# Interface mutations in a minibinder against a nicotinamide-nucleotide amidohydrolase family protein

The target is a nicotinamide-nucleotide amidohydrolase family protein from Chloroflexota.

Target sequence: MNTTPLLEQYVGERLRVNGMTLALAESCTGGLVAKRLTDVPGSSNYLIGGMVAYDNTVKCQFLGVREETLTEHGAVSETVAQQMARGARVMFGTDLAVSITGIAGPGGGSADKPIGLTFVGLNALTGTWVRRFEFAGSRAEVRQAASDAALQIVLDYLDGNL

Starting minibinder sequence: QDEEEEKREELREKIKAVSEKFREAIEEMDALKGDEDWKDYLEQQAFFLEFAPGFSAKFLERFLKRREKDLAILRRIVAEARAEKARQ

Computed backbone of the complex, before any changes:
Amino acid sequence: MNTTPLLEQYVGERLRVNGMTLALAESCTGGLVAKRLTDVPGSSNYLIGGMVAYDNTVKCQFLGVREETLTEHGAVSETVAQQMARGARVMFGTDLAVSITGIAGPGGGSADKPIGLTFVGLNALTGTWVRRFEFAGSRAEVRQAASDAALQIVLDYLDGNL
Amino acid sequence: QDEEEEKREELREKIKAVSEKFREAIEEMDALKGDEDWKDYLEQQAFFLEFAPGFSAKFLERFLKRREKDLAILRRIVAEARAEKARQ
């Protein structure tokens, strides 16, 4: 019957078995990670909530991203991904939080920050991990790949591979 | 109601008390290991406290439980770090 579970199904099962809760801070993915997780029945047991922090003022006001960090590093940066994930974990009171900030295209890239550049952060009590990607493809393909990476970093944490 | 607001205020006071103990544990961890990630956590915790007055009692209860679990974990980590340093 079911031969290969979806990534969000694996994430949900691991969170449930570990008794852990998750919050999200999405930017370029626009809620896609939350949508994928909520497609799994019973996800309300581990997904507490999330924020689509699309505008920089939302990142500052609701996730505690510092204005100086945005000025110095830009919204698509390792440091902003760290601050977004910490802000989400603290604000929602969860065991874990994932952040995603990136350039989905077709515009918005530069020499230093090409289209497809994405940072995915994970924050737990004991640490913060950020992964950097340069995804290829259309806007939709970049957003899909970014959501895959967000789900994968949760699994890697839970499996002890961070 | 007055009972709901009294419950929220009680929970806010408990969160402040646990957060102070958490801050103390982080400061001890920093003294033992110099871990900047723990310092950044203090900044985010202070940020949360600015918004806490507006949260429902149910949300505050869940947050308090999360903080109590975090404190217990952090205290074990601090105890391990203290024991490790004593063996040097």

Every structure and binding effect described here is a computational prediction, not a measurement.

## Polar contacts of binder helices 3 and 4

The first variant combines D40E and R67V. In the starting design, binder Asp40 on helix 3 forms a salt bridge with target Arg86, while binder Arg67 on helix 4 sits near another positive charge, target Arg89. Binding is predicted to be on par with the parent, meaning the best design so far, so the starting design stays. Glu40 preserves the salt bridge, and Val67 makes no lasting contact with the target. Removing this like-charge pairing brings no evident benefit in this combination.

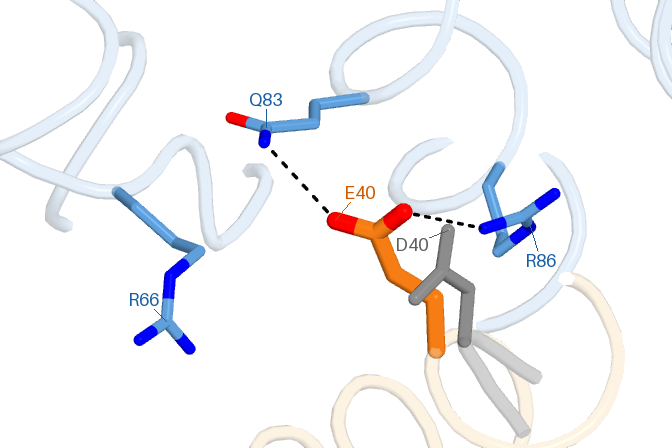
Close-up of D40E, with the old side chain in gray, the new one in orange, and target Arg66, Gln83 and Arg86 in blue. Only one of the repeated predictions is pictured each time, with dashes for its possible hydrogen bonds; the description keeps to bonds found in a majority of the models.

Q44T and F59Y replace binder Gln44, which rests against target Arg86 and Val90, and binder Phe59, which only grazes target Met91. The computed effect on binding is neutral, and neither mutation is kept. Thr44 retains the same neighbors, and Tyr59 hydrogen-bonds to the Met91 backbone. Elsewhere, binder Phe48 gains contact with target Gly87, while binder Asp40 loses its salt bridge to Arg86. These gains and losses may offset each other.

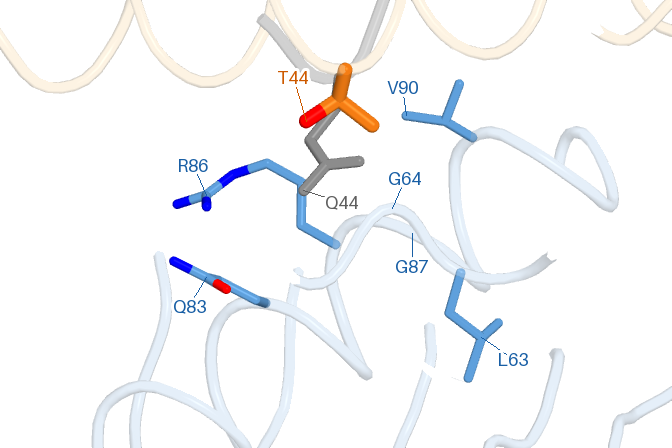
Q44T is shown with target Leu63, Arg86, Gly87 and Val90.

The next variant pairs D37H with R66Q. Binder Asp37 has no consistent partner, whereas binder Arg66 lies along target Gly93, Thr94 and Asp95, forming a salt bridge with Asp95 close to target Arg89. The pair is predicted to benefit binding, and this variant becomes the parent. His37 hydrogen-bonds to the backbone of target Leu125 and lies against Thr126 and Gly127. Gln66 keeps the loop contacts and hydrogen-bonds to Asp95 without placing a positive charge near Arg89. Either the new histidine contacts or the relief of repulsion could account for the gain.

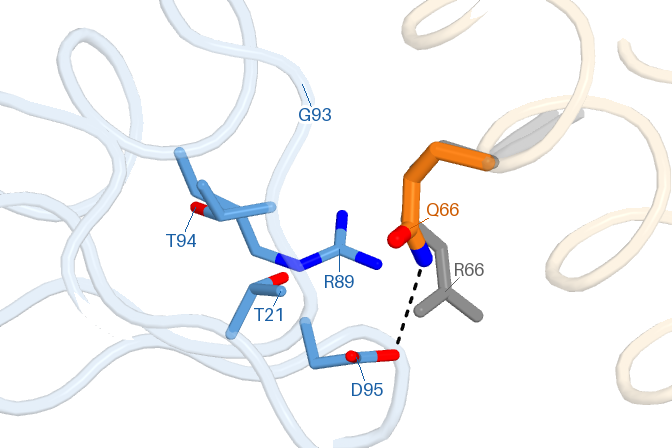
R66Q is shown beside target Arg89, Gly93, Thr94 and Asp95.

Q44R places a positive charge where binder Gln44 meets target Arg86 and Val90. The modelled binding is looser than the parent's, and glutamine stays. Arg44 keeps that packing and hydrogen-bonds to the backbone of target Gly64, but it also approaches target Arg66. Repulsion on this arginine-rich surface probably outweighs the hydrogen bond.

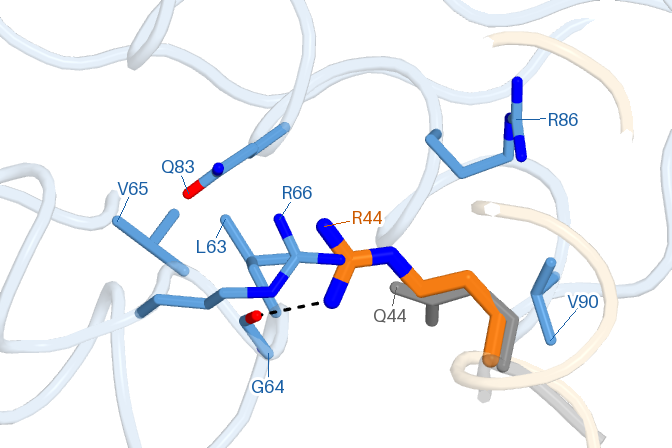
Q44R is shown among target Gly64, Arg66, Arg86 and Val90.

## The target segment from Asn123 to Thr128

H37N and I73T alter binder His37, which engages the target from Leu125 to Gly127, and binder Ile73, which leans on Leu125. The binding prediction is unfavorable, and the parent is retained. Asn37 no longer holds on to the target, although Thr73 still touches Leu125. Binder Asp70 also comes near the like charge of target Asp95. Loss of the histidine contacts is a plausible cause, but a smaller, more polar neighbor for Leu125 may contribute.

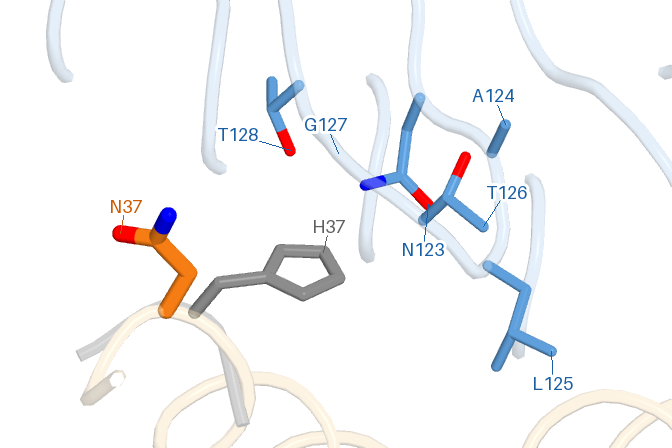
H37N is shown with the target segment from Asn123 to Thr128.

H37Y and K69H replace the same histidine together with binder Lys69, which forms a salt bridge with target Asp95. The combination is expected to be detrimental to binding and is dropped. Tyr37 lies along target Leu125 to Gly127 and hydrogen-bonds to Asn123 and to the backbone of Ala124, Leu125 and Gly127. His69, however, hardly reaches Asp95. The lost salt bridge may cost more than the tyrosine adds, though this variant cannot separate the mutations.

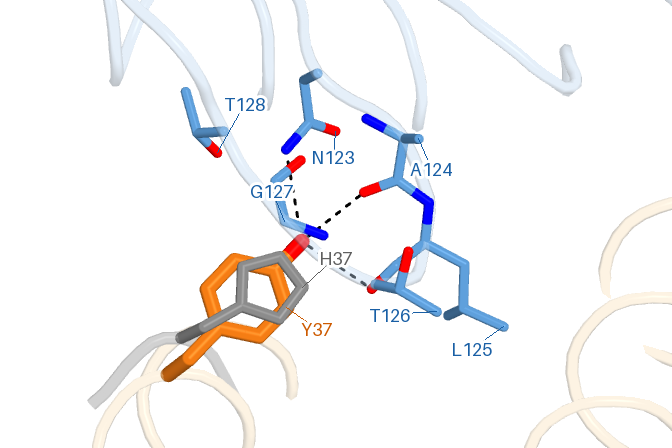
H37Y is shown with target Asn123, Ala124, Leu125, Thr126 and Gly127.

## The surface around target Arg89 to Asp95

R62V shortens binder Arg62, which lies against target Ile48 and hydrogen-bonds to the backbone of target Phe92 and Gly93. The variant is predicted to bind more loosely than the parent and is not kept. Val62 makes only glancing contact with Phe92 and Gly93 and loses Ile48. A short, nonpolar side chain apparently cannot replace the reach of arginine.

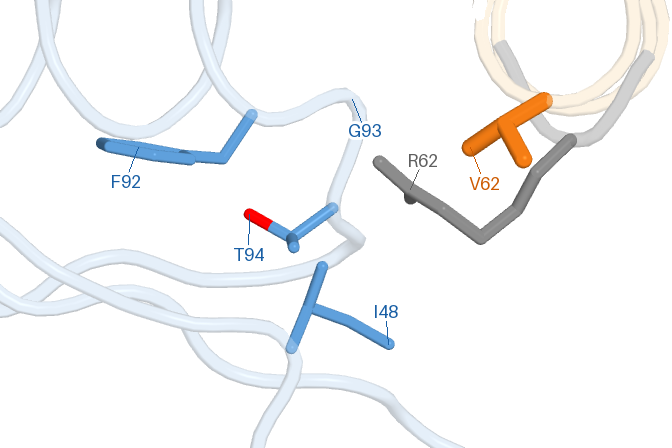
R62V is shown near target Ile48, Phe92, Gly93 and Thr94.

D70Y replaces binder Asp70, which forms a salt bridge with target Arg89 and touches target Leu125. The computed effect on binding is strongly unfavorable, so aspartate stays. Tyr70 contacts Leu125 and hydrogen-bonds to target Asp95, but the salt bridge is gone. Binder His37 gains a hydrogen bond to target Thr128, while binder Trp38 loses its packing against Leu125 and binder Gln66 loses its packing against target Thr94 and Asp95. The large penalty probably reflects both the missing charge partner for Arg89 and the disturbance caused by a bulky ring.

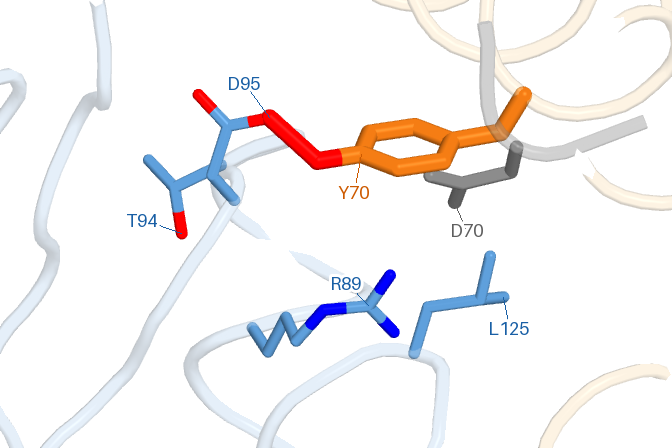
D70Y is shown with target Arg89, Thr94, Asp95 and Leu125.

F51K exchanges binder Phe51, whose ring meets target Phe62 and Met91, for a flexible, charged residue. The mutation is predicted to be neutral for binding, and the parent is unchanged. Lys51 still rests on Met91 and hydrogen-bonds to the backbone of target Gln61, while binder Arg62 loses its hydrogen bond to target Gly93. The hydrocarbon portion of lysine may stand in for part of the ring.

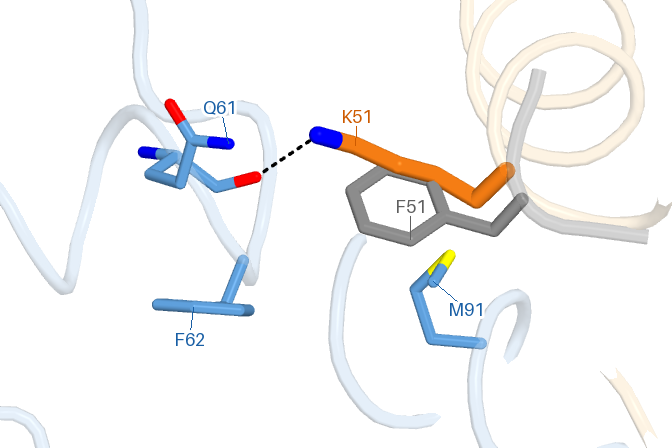
F51K is shown beside target Gln61, Phe62 and Met91.

R62K keeps the positive charge of binder Arg62, which spans target Ile48 and the backbone of Phe92 and Gly93. Predicted binding is weaker than in the parent, and arginine is retained. Lys62 finds no stable partner on the target. Taken with the valine variant, this suggests that charge alone is insufficient and that the length and flat guanidinium group of arginine matter here.

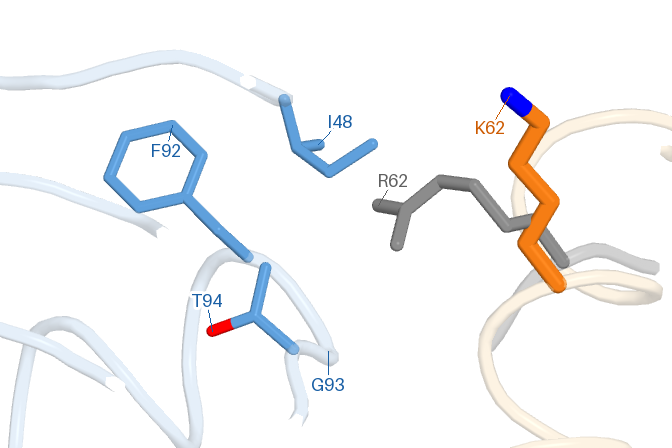
R62K is shown with target Ile48 and residues Phe92 to Thr94.

F63I puts a smaller, branched side chain in place of binder Phe63, which sits against target Gly93. The prediction for binding is strongly favorable, and this variant becomes the parent. Ile63 itself only brushes the target from Val90 to Gly93. However, binder Gln44 now contacts target Gly87, and binder Arg67 hydrogen-bonds to the Val90 backbone. The isoleucine's own contacts do not explain so large a gain, but removing the ring may let the neighboring residues settle closer to the target.

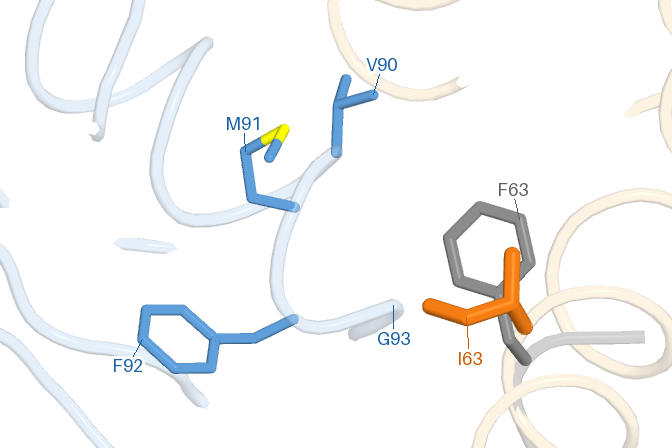
F63I is shown facing target Val90, Met91, Phe92 and Gly93.

## Target Leu125 and nearby charges

I73V trims a methyl group from binder Ile73, a neighbor of target Leu125. The expected effect on binding is neutral, and isoleucine stays. Val73 maintains the Leu125 contact, so a slightly smaller hydrophobic residue seems sufficient. Binder Arg62 loses its hydrogen bonds to target Phe92 and Gly93 without evident cost, which suggests that they are not the main reason arginine is preferred at that position.

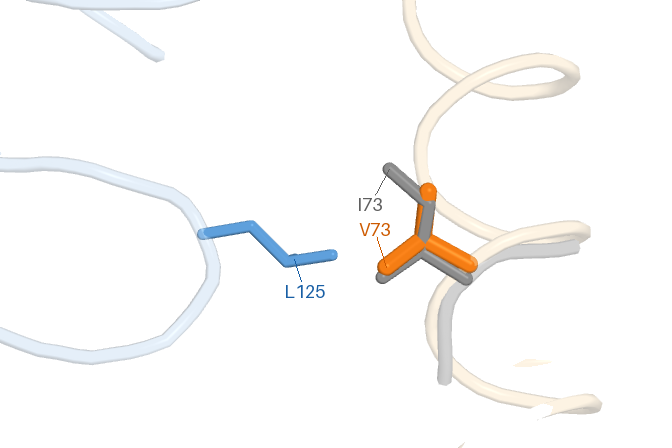
I73V is shown next to target Leu125.

Y41D and F59A remove the rings of binder Tyr41, which lies against target Val90 and Leu125, and binder Phe59, which lightly touches target Met91 and Phe92. Modelled binding is comparable to the parent's, and the pair is not carried forward. Asp41 trades the tyrosine's packing for salt bridges with target Arg86 and Arg89, while Ala59 makes no persistent contact. Binder Trp38 gains a hydrogen bond to the Leu125 backbone, and binder His37 loses its bond to target Gly127. The new charge pairing may compensate for lost packing, but the separate effects are unresolved.

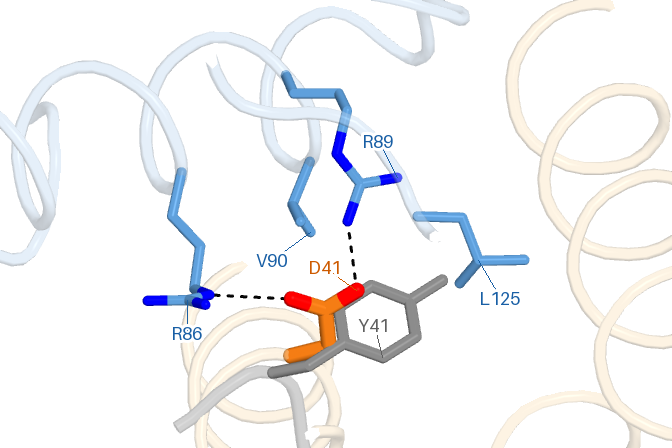
Y41D is shown with target Arg86, Arg89, Val90 and Leu125.

Q66D introduces an acid at binder Gln66, which follows the target loop from Gly93 to Asp95 and hydrogen-bonds to Asp95. The computed verdict on binding is unfavorable, and glutamine is kept. Asp66 retains packing only with Gly93 and brings a negative charge close to Asp95. Shorter reach, the lost hydrogen bond and repulsion probably all contribute.

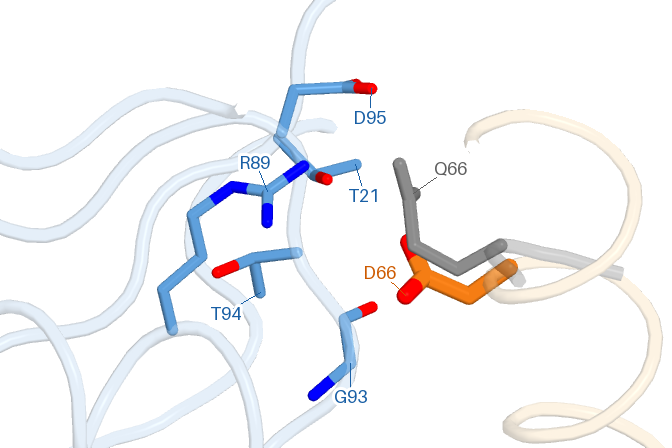
Q66D is shown near target Arg89, Gly93, Thr94 and Asp95.

F22V shrinks binder Phe22, which reaches from helix 1 to target Leu125. The mutation is predicted to be highly detrimental to binding and is discarded. Val22 falls out of contact with the target, and binder His37 loses its hydrogen bonds to the backbone of target Leu125 and Gly127, along with its packing against Gly127. Binder Leu74 now meets Leu125, and binder Lys69 rests against target Asp95 and hydrogen-bonds to the backbone of target Gly19, but these contacts evidently do not compensate. The phenylalanine may both cover Leu125 and support the arrangement that His37 needs.

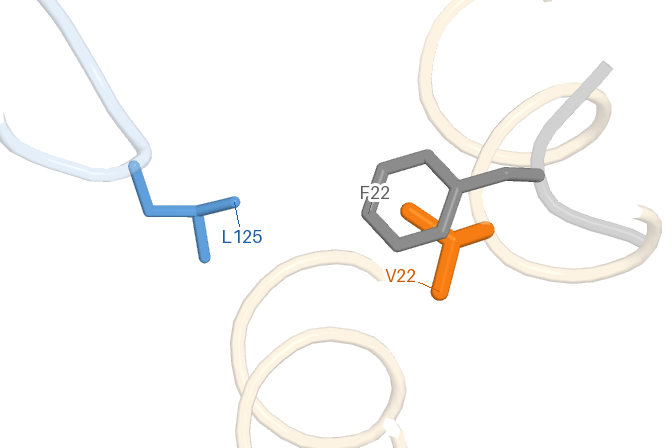
F22V is shown with target Leu125.

## Binder helix 3 around target Arg86

Q44H and F51Y both fall on helix 3. In the parent, binder Gln44 hydrogen-bonds to the backbone of target Leu63 and contacts Arg86, Gly87 and Val90, while binder Phe51 meets target Phe62 and Met91. Binding is predicted to be about as tight as in the parent, which is retained. His44 keeps the glutamine's contacts, extends to target Gly64 and Gln83, and hydrogen-bonds to Arg86. Tyr51 exchanges its packing for hydrogen bonds with target Gln61. Binder Phe55 gains contact with Met91, and binder Arg62 loses its bonds to the target backbone. The added polar contacts may only repay the lost interactions and the cost of displacing water.

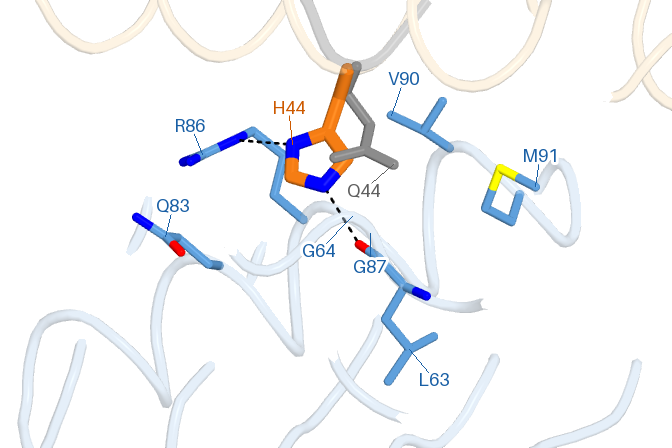
Q44H is shown among target Leu63, Gly64, Gln83, Arg86, Gly87 and Val90.

Y41E places glutamate at binder Tyr41, whose ring contacts target Val90 and Leu125. The computed effect on binding is favorable, and this variant becomes the parent. Glu41 forms salt bridges with target Arg86 and Arg89 while still touching Leu125. Binder His37 gains hydrogen bonds to Arg86, binder Asp40 gives up its salt bridge to that residue, and binder Arg62 loses its bonds to target Phe92 and Gly93. Glutamate's extra methylene may allow charge pairing and Leu125 packing together, which aspartate does not achieve, although the aspartate variant also carries F59A.

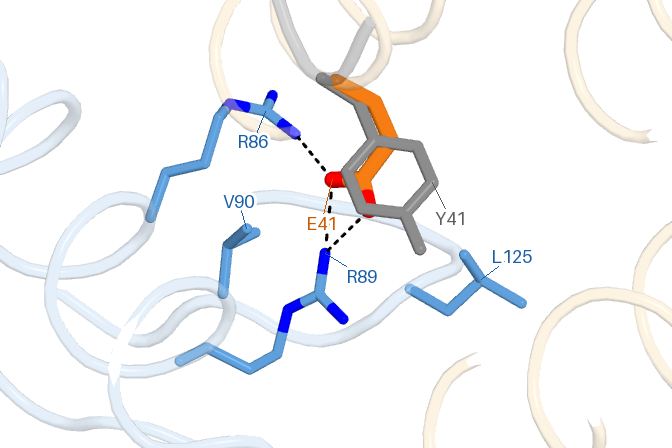
Y41E is shown beside target Arg86, Arg89, Val90 and Leu125.

D40E, now on its own, lengthens binder Asp40, which in this parent forms a salt bridge with target Arg66 and rests against target Arg86. It is predicted to be neutral for binding, and aspartate stays. Glu40 keeps the same contacts, while binder Glu43 loses its salt bridge with target Arg66. Either acid appears adequate at position 40.

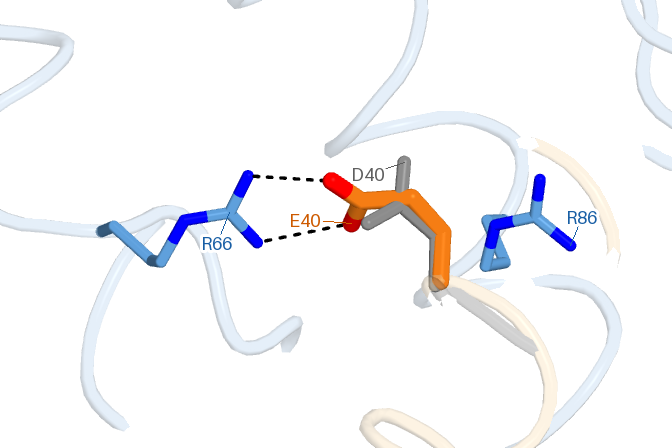
D40E is shown with target Arg66 and Arg86.

## The interface as a whole

The best design carries D37H, Y41E, F63I and R66Q. It is predicted to bind far better than the starting design, and its interface is modelled with confidence.

Final minibinder sequence: QDEEEEKREELREKIKAVSEKFREAIEEMDALKGDEHWKDELEQQAFFLEFAPGFSAKFLERILKQREKDLAILRRIVAEARAEKARQ

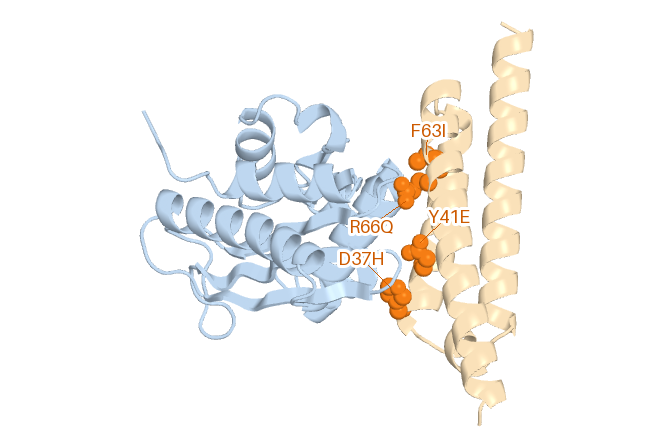
The whole final complex is shown with the target in pale blue, the binder in pale orange and the side chains that differ from the start as orange spheres.

The predictions favor acidic binder residues opposite the target's arginines: Glu41 for Arg86 and Arg89, Asp70 for Arg89, and either acid at position 40 for Arg66. They also favor hydrophobic cover for target Leu125, notably from binder Phe22, with Trp38 alongside and isoleucine or valine at position 73.

Along the target stretch from Val90 to Asp95, the preferred binder has isoleucine rather than phenylalanine at position 63 and an uncharged glutamine at position 66, near the opposite charges of target Arg89 and Asp95. Binder position 62 favors arginine, possibly for its reach to target Ile48. Binder His37 and Lys69 also appear useful, though the evidence comes from paired mutations. Binder positions 51 and 59 seem more permissive, as does position 44 among the uncharged polar residues tried.

The predictions argue against shrinking binder Phe22, putting a bulky uncharged residue at position 70, or replacing Arg62 with valine or lysine. They also disfavor a positive charge at binder position 44, near target Arg66, and a negative charge at binder position 66, near target Asp95. Overall, they reward matched charge and well-fitted side chains more consistently than additional hydrogen bonds.